The target was a bacterial response regulator receiver protein: MHPGHVLVVDDDETIREVAQMALQLVGGWRVTTAPSGAEALRLAHMDPPDVILLDVMMPVVDGPSTLVRLRADPVTREVPVVFLTAKFTPGQAHEWSGSGLAGVIAKPFDPMTLADQVARLLERPA

The starting nanobody, numbered sequentially along its chain, was: QVQLVESGGGLVQPGGSLRLSCAASGRDDVPINPKDAAWFRQAPGQGLEAVATITKGGRSYYYADSVKGRFTISRDNSKNTLYLQMNSLRAEDTAVYYCAAADRTHRPDPYWGQGTLVTVSS

Computed backbone of the complex, before any changes:
């Protein structure tokens, strides 16, 4: 699999910067970032990415709510989404699989392995 | 065209130290300083391993578990140069070391160097 375009969505500026560096340098991805669910929806519609890394806990529109809205938009409906979450349980990842979630990555993530984790999640059979 | 150039590799005994440097060669308008940067290595017969990363402002830096506490990534804005200080070297650190740098724009590919060989042997 060849890297493409990743949209990173997290309200924490430091997390966005570190994820962008890691995915670009280590993974070879083209990376765009969004500080909120609302901005993520706008950017994903205008320039659909190959995958969205989506923070679960964000103010105003959280990750799960953002995912619902992504799936309602025909332009972004099929875009794989990987949640970034401090509260990760395998049961939650399984419960979300029917909504098009490609996987979950725990925060804090390791910038040295983040790109590999994303690539593995996209390569797994459904 | 633009190329990063590594230097400072060589033969060193276990427990020794080396400092690698990386600078841009060629076009003057592609400096390292405004870019996120990283060091990678490739041991014989192995894939590419990310060793250390540093953000463009130098505020954040990260290391592979295999080198934590032994290697230090840094940058010198006045010299437009990236460094990797390698201490307490071990035989398993033997590899070709590459530097890479990338803009935070829509450009998909980093700039890469040609590599410098580090051999850790008695």
């Amino acid at each position: 699999m060849h890297p493409g375009h990743v949209l990173v969505v997290d309200d924490d500026e430091t997390i966005r910067e570190v994820a962008q560096m890691a995915l670009q340098l280590v993974g070879g991805w083209r990376v765009t970032t969004a500080p909120s669910g609302a901005e993520a929806l706008r950017l994903a519609h205008m320039d659909p990415p190959d995958v969205i890394l989506l923070d679960v806990m964000m103010p105003v529109v959280d990750g799960p709510s953002t995912l619902v809205r992504l799936r309602a938009d025909p332009v972004t409906r099929e875009v794989p989404v990987v949640f970034l979450t401090a509260k990760f349980t395998p049961g939650q990842a399984h419960e979300w699989s029917g909504s098009g979630l490609a996987g979950v990555i725990a925060k804090p993530f390791d910038p040295m392995t983040l790109a590999d984790q994303v690539a593995r999640l996209l390569e797994r059979p459904a | 065209q633009v190329q990063l150039v590594e230097s400072g590799g060589g033969l060193v005994q276990p427990g020794g130290s080396l400092r690698l440097s990386c600078a841009a060669s060629g076009r003057d308008d592609v400096p390292i300083n405004p870019k996120d940067a990283a060091w990678f290595r490739q041991a014989p017969g192995q894939g590419l391993e990310a060793v250390a990363t540093i953000t463009k402002g130098g505020r954040s830096y990260y290391y592979a578990d295999s080198v934590k506490g032994r290697f230090t990534i840094s940058r010198d804005n006045s010299k437009n140069t990236l460094y990797l200080q390698m201490n307490s070297l071990r035989a398993e650190d033997t590899a070709v070391y590459y530097c890479a740098a990338a803009d935070r724009t829509h450009r998909p590919d980093p700039y890469w160097g040609q590599g410098t060989l580090v051999t850790v042997s008695s």

All structures and binding effects described here were predicted by computation, and none was measured experimentally.

The replacement P110R, in the binder's CDR3, ranked higher than the starting design. Proline had rested against target L25. Arginine kept that contact, hydrogen-bonded to the L25 backbone and reached target G28, although binder A50 lost its contact with target V26. The gain may have come from a longer side chain able to donate hydrogen bonds. This variant became the parent sequence.

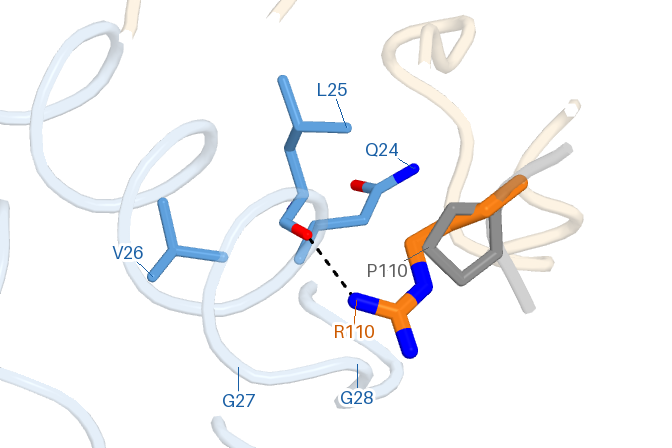
P110R beside target L25 and G28, with the old side chain in gray, the new one in orange and target residues in blue. Here and below, any dashes link polar atoms that lie close in one sampled model; some don't hold up in repeat predictions, and the text doesn't count them.

P108Y, also in CDR3, had a strongly negative predicted effect. The proline had lain against target Q24 and R30, whereas the variant could not be placed reliably on the target. A large aromatic ring may have been hard to accommodate there.

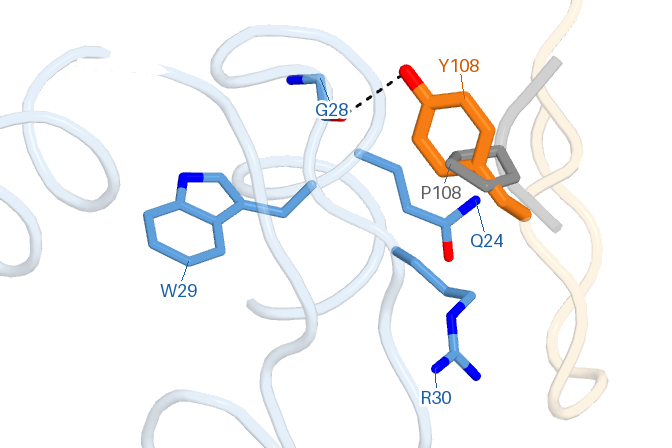
P108Y with target Q24, G28, W29 and R30.

The CDR3 pair R104I/H106G was inferior by the score. Binder R104 had formed a salt bridge with target E17 and touched Q20, while isoleucine found no lasting partner. Glycine exchanged the histidine's contact with target T32 for a main-chain hydrogen bond with V31. Target Q24 gained a backbone hydrogen bond from binder R107 but lost contact with binder P108. This variant alone did not separate the two replacements.

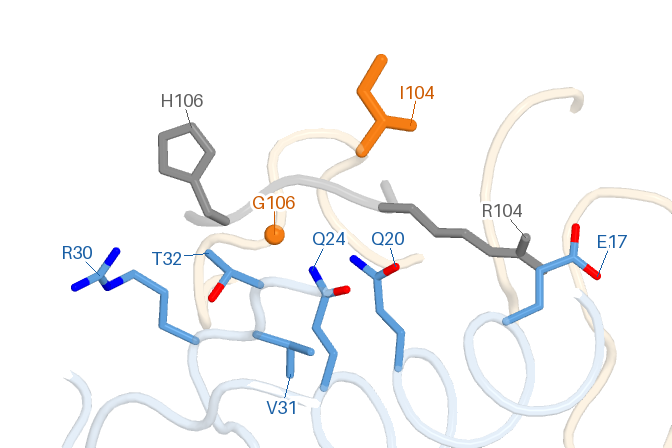
R104I/H106G with target E17, Q20, V31 and T32.

A102L in CDR3 was predicted to diminish binding sharply. Alanine had only grazed Q24 and L25 on the target helix, and no dependable complex emerged with leucine. The light contact may have marked a tight space with little room for a larger side chain.

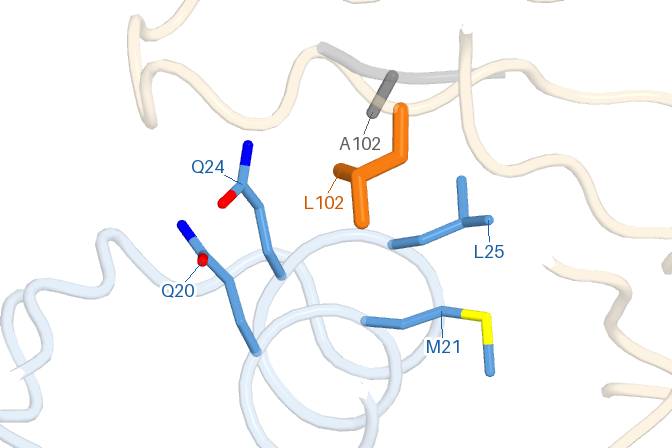
A102L overlaid on the earlier design's pose, near target Q24 and L25.

Y62L/P108Q, spanning CDR2 and CDR3, ranked far lower than the parent sequence. Binder Y62 had covered a hydrophobic patch of target V18, M21, P111 and M112, and binder P108 had met target Q24 and R30. The variant's orientation was uncertain. Losing the broad aromatic surface was a plausible cost, but so was losing the proline.

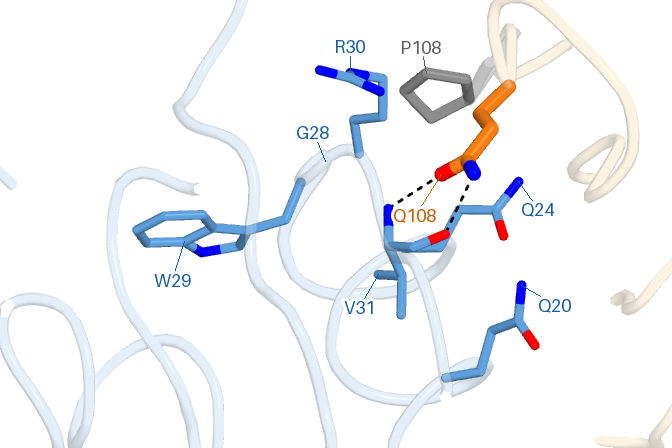
P108Q with target Q24, W29 and R30.

The CDR3 variant P108E/R110F was predicted to bind much more weakly, and its interface could not be modelled with confidence. Phenylalanine could not supply arginine's side-chain hydrogen bond to the target L25 backbone. Glutamate might have been expected to complement nearby target R30, but any such benefit did not rescue the pair.

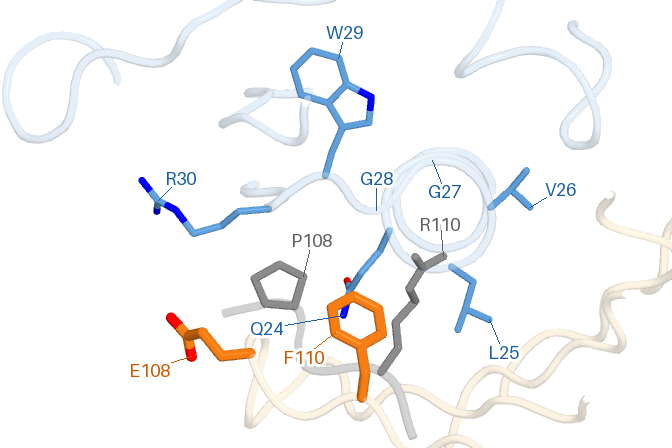
P108E/R110F with target Q24, L25, G28 and R30.

For T53F in CDR2, the predicted effect was negative. Phenylalanine retained threonine's contacts with target M21 and M112 and added A22, V26 and P111. Binder H106 also gained a hydrogen bond to target D47, and binder R107 met target R30. However, binder A38 separated from target L25, and binder Y62 from target M112, suggesting that the ring gained its contacts at the expense of existing packing.

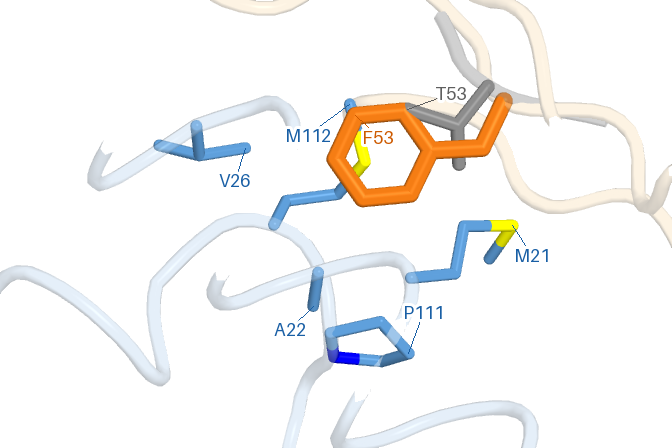
T53F among target M21, A22, V26, P111 and M112.

R104H in CDR3 left the ranking essentially unchanged and was not adopted. Histidine stayed against target Q20 but gave up the salt bridge to E17, implying that this charge pair contributed little on balance.

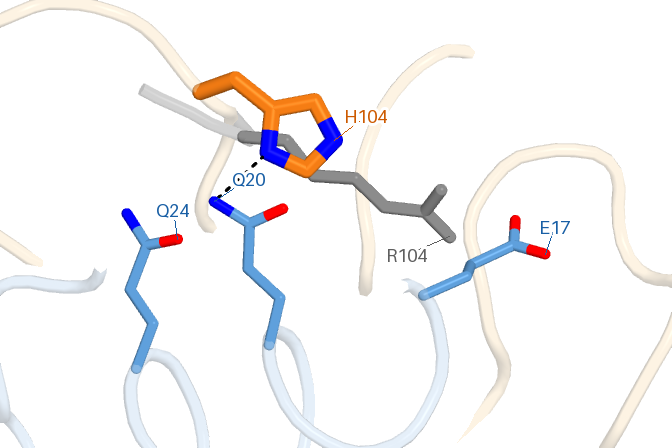
R104H with target E17, Q20 and Q24.

R104P/H106G was about equal to the parent sequence by the score and was not retained. As with R104I/H106G, position 104 let go of target E17 and Q20, G106 bonded to the target V31 backbone, and binder R107 replaced P108 as a partner of target Q24. Those two variants differed only at 104, so proline was better tolerated than isoleucine, for reasons the contacts did not reveal.

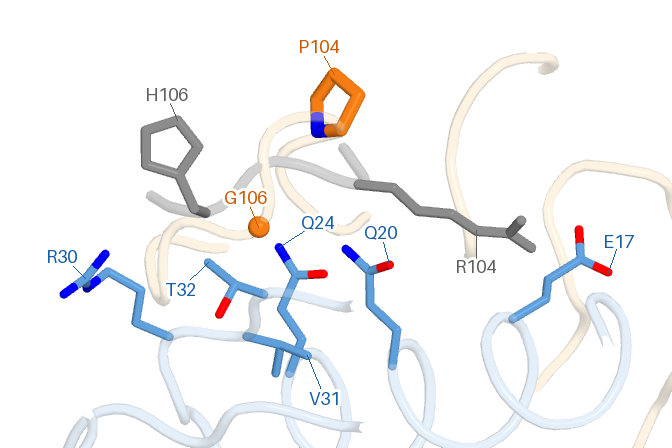
R104P/H106G with target E17, Q24, V31 and T32.

The predicted effect of R59K/H106Y, in CDR2 and CDR3, was neutral. Lysine did not maintain the salt bridge from binder R59 to target E17. Tyrosine kept the contact with target T32 and hydrogen-bonded to R30 and D47. The changes may have cancelled or each mattered little, and the parent sequence stood.

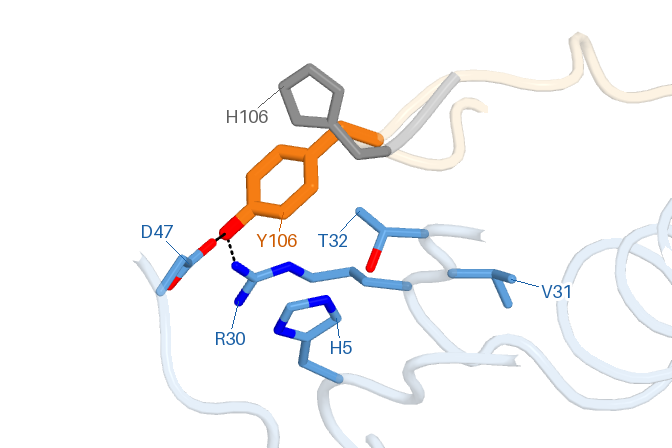
H106Y with target R30, T32 and D47.

R59D/D103T, in the same two loops, was far inferior by the score and gave no reliable bound arrangement. Binder R59 had paired with target E17, and binder D103 had made a backbone hydrogen bond to target Q24. Aspartate at 59 may have repelled E17, or the branched threonine may have distorted CDR3.

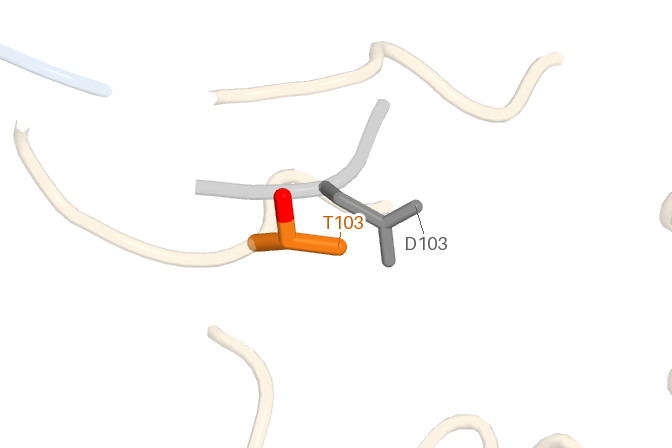
D103T, with no target residue near enough to be drawn.

With T105L/R110T in CDR3, predicted binding fell steeply and the binder's placement became uncertain. Binder T105 had only brushed target Q20, Q24 and V31, while R110 had engaged target L25 and G28. Threonine at 110 was probably too short to reach the L25 backbone, though added bulk at 105 could also have contributed.

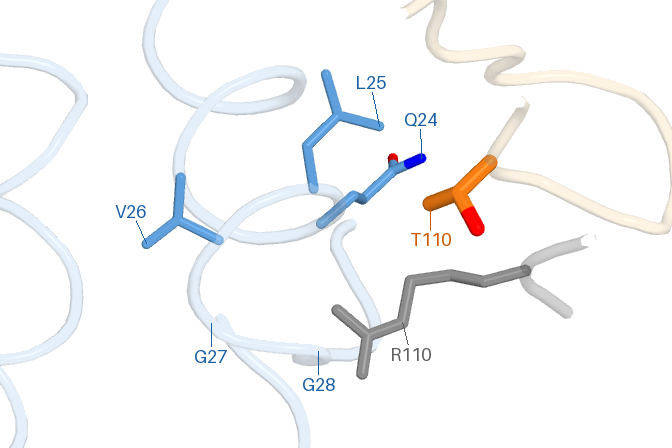
R110T beside target Q24 through G28.

R59Y in CDR2 ranked level with the parent sequence and was not kept. Tyrosine made no persistent contact with the target, so the arginine's salt bridge to target E17 appeared dispensable.

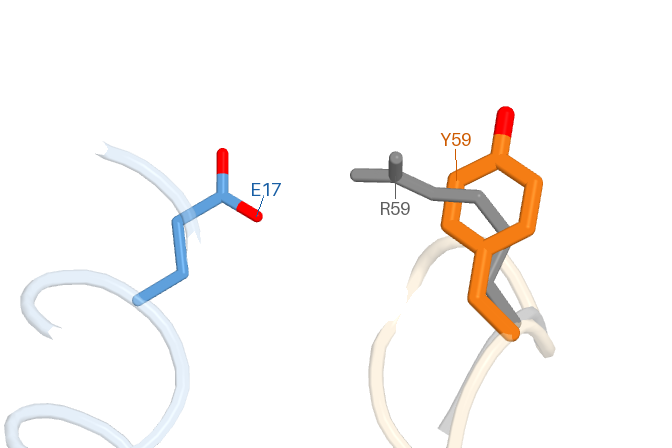
R59Y with target E17.

Y62R/R110Y, in CDR2 and CDR3, had a large negative predicted effect, and no trustworthy complex was obtained. It put a charge where tyrosine had covered the hydrophobic patch around target M21, and removed the arginine that bonded to the target L25 backbone. Either change could have accounted for the decline.

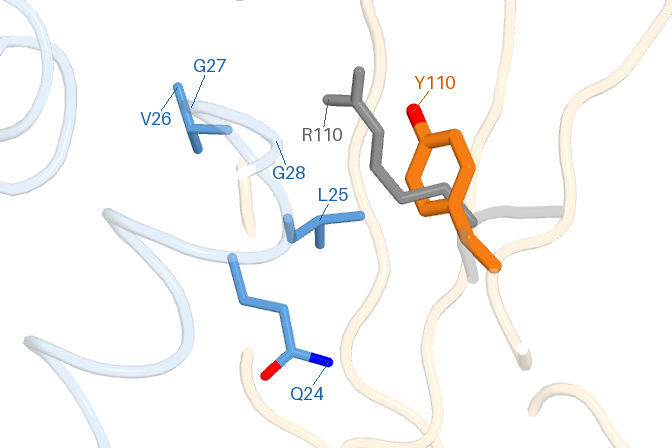
R110Y overlaid on the earlier design's pose, beside target Q24 through G28.

H106G/P108G in CDR3 was predicted to boost binding. Histidine had leaned on target T32 and proline on target Q24 and R30, whereas both glycines only skimmed that surface. Binder D109, however, gained a backbone hydrogen bond to target Q24. A more flexible loop with less bulk may have let the main chain settle against the helix. Both replacements joined P110R in the parent sequence.

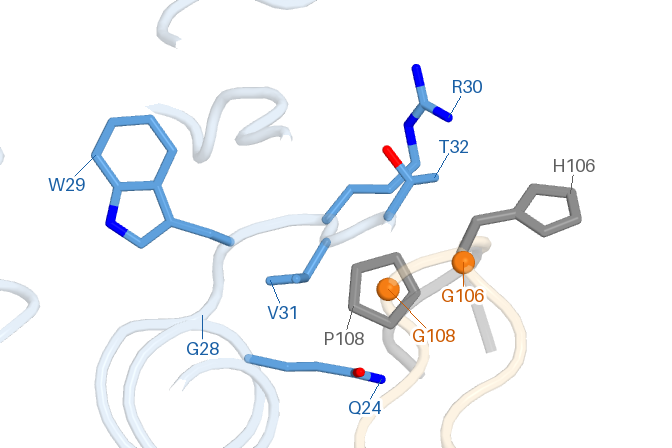
H106G/P108G with target Q24, R30, V31 and T32.

A37M/G57K, in CDR1 and CDR2, was superior by the score and was carried into the parent sequence. Methionine, like alanine before it, made only marginal contact with target L25, and neither residue at 57 engaged the target consistently. Binder R110 lost its contact with target G28. The contacts did not explain the gain, and neither replacement was tested alone.

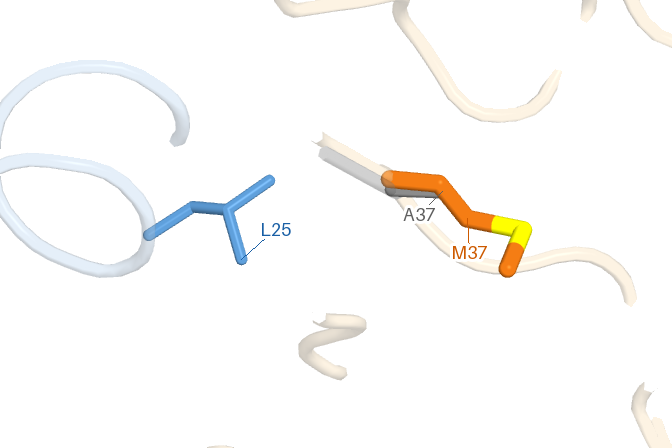
A37M near target L25.

G58S in CDR2 ranked lower and was discarded. Neither glycine nor serine held a stable contact with the target, although binder R110 again reached target G28. The loop may have needed a backbone shape more accessible to glycine, but the contacts offered no explanation.

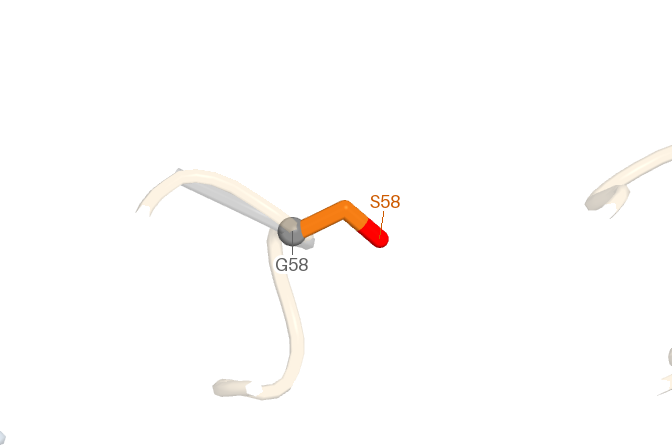
G58S, with no target residue within drawing range.

The best design overall carried A37M/G57K/H106G/P108G/P110R, ranked far higher than the starting nanobody and had a confidently predicted interface. Its sequence was: QVQLVESGGGLVQPGGSLRLSCAASGRDDVPINPKDMAWFRQAPGQGLEAVATITKKGRSYYYADSVKGRFTISRDNSKNTLYLQMNSLRAEDTAVYYCAAADRTGRGDRYWGQGTLVTVSS

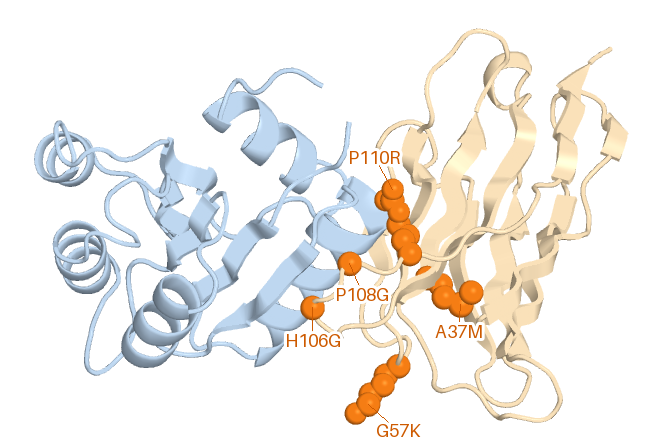
The final complex, with the target in pale blue, the binder in pale orange and side chains that differ from the start as orange spheres.

Taken together, the predictions favored a binder that covered the target's hydrophobic helical face and made hydrogen bonds along its edge. Binder Y62 spread an aromatic ring over target V18, M21, P111 and M112, with the compact D36, T53 and T55 also surrounding M21. Binder A38 and A102 fitted against target L25, and framework F40 and A50 against target V26. In CDR3, the preferred arrangement had arginine at 110 reaching the target L25 backbone and glycines together at 106 and 108, with backbone hydrogen bonds linking D103 and D109 to target Q24 and G106 to target R30.

Either salt bridge to target E17, from binder 59 or 104, could be given up individually at little predicted cost. The predictions disfavored extra bulk at binder 53, 102 and 108, serine in place of G58, and every combination that removed Y62, D103 or R110. Small side chains and a close main-chain fit generally suited this surface better than large residues pushed into the interface.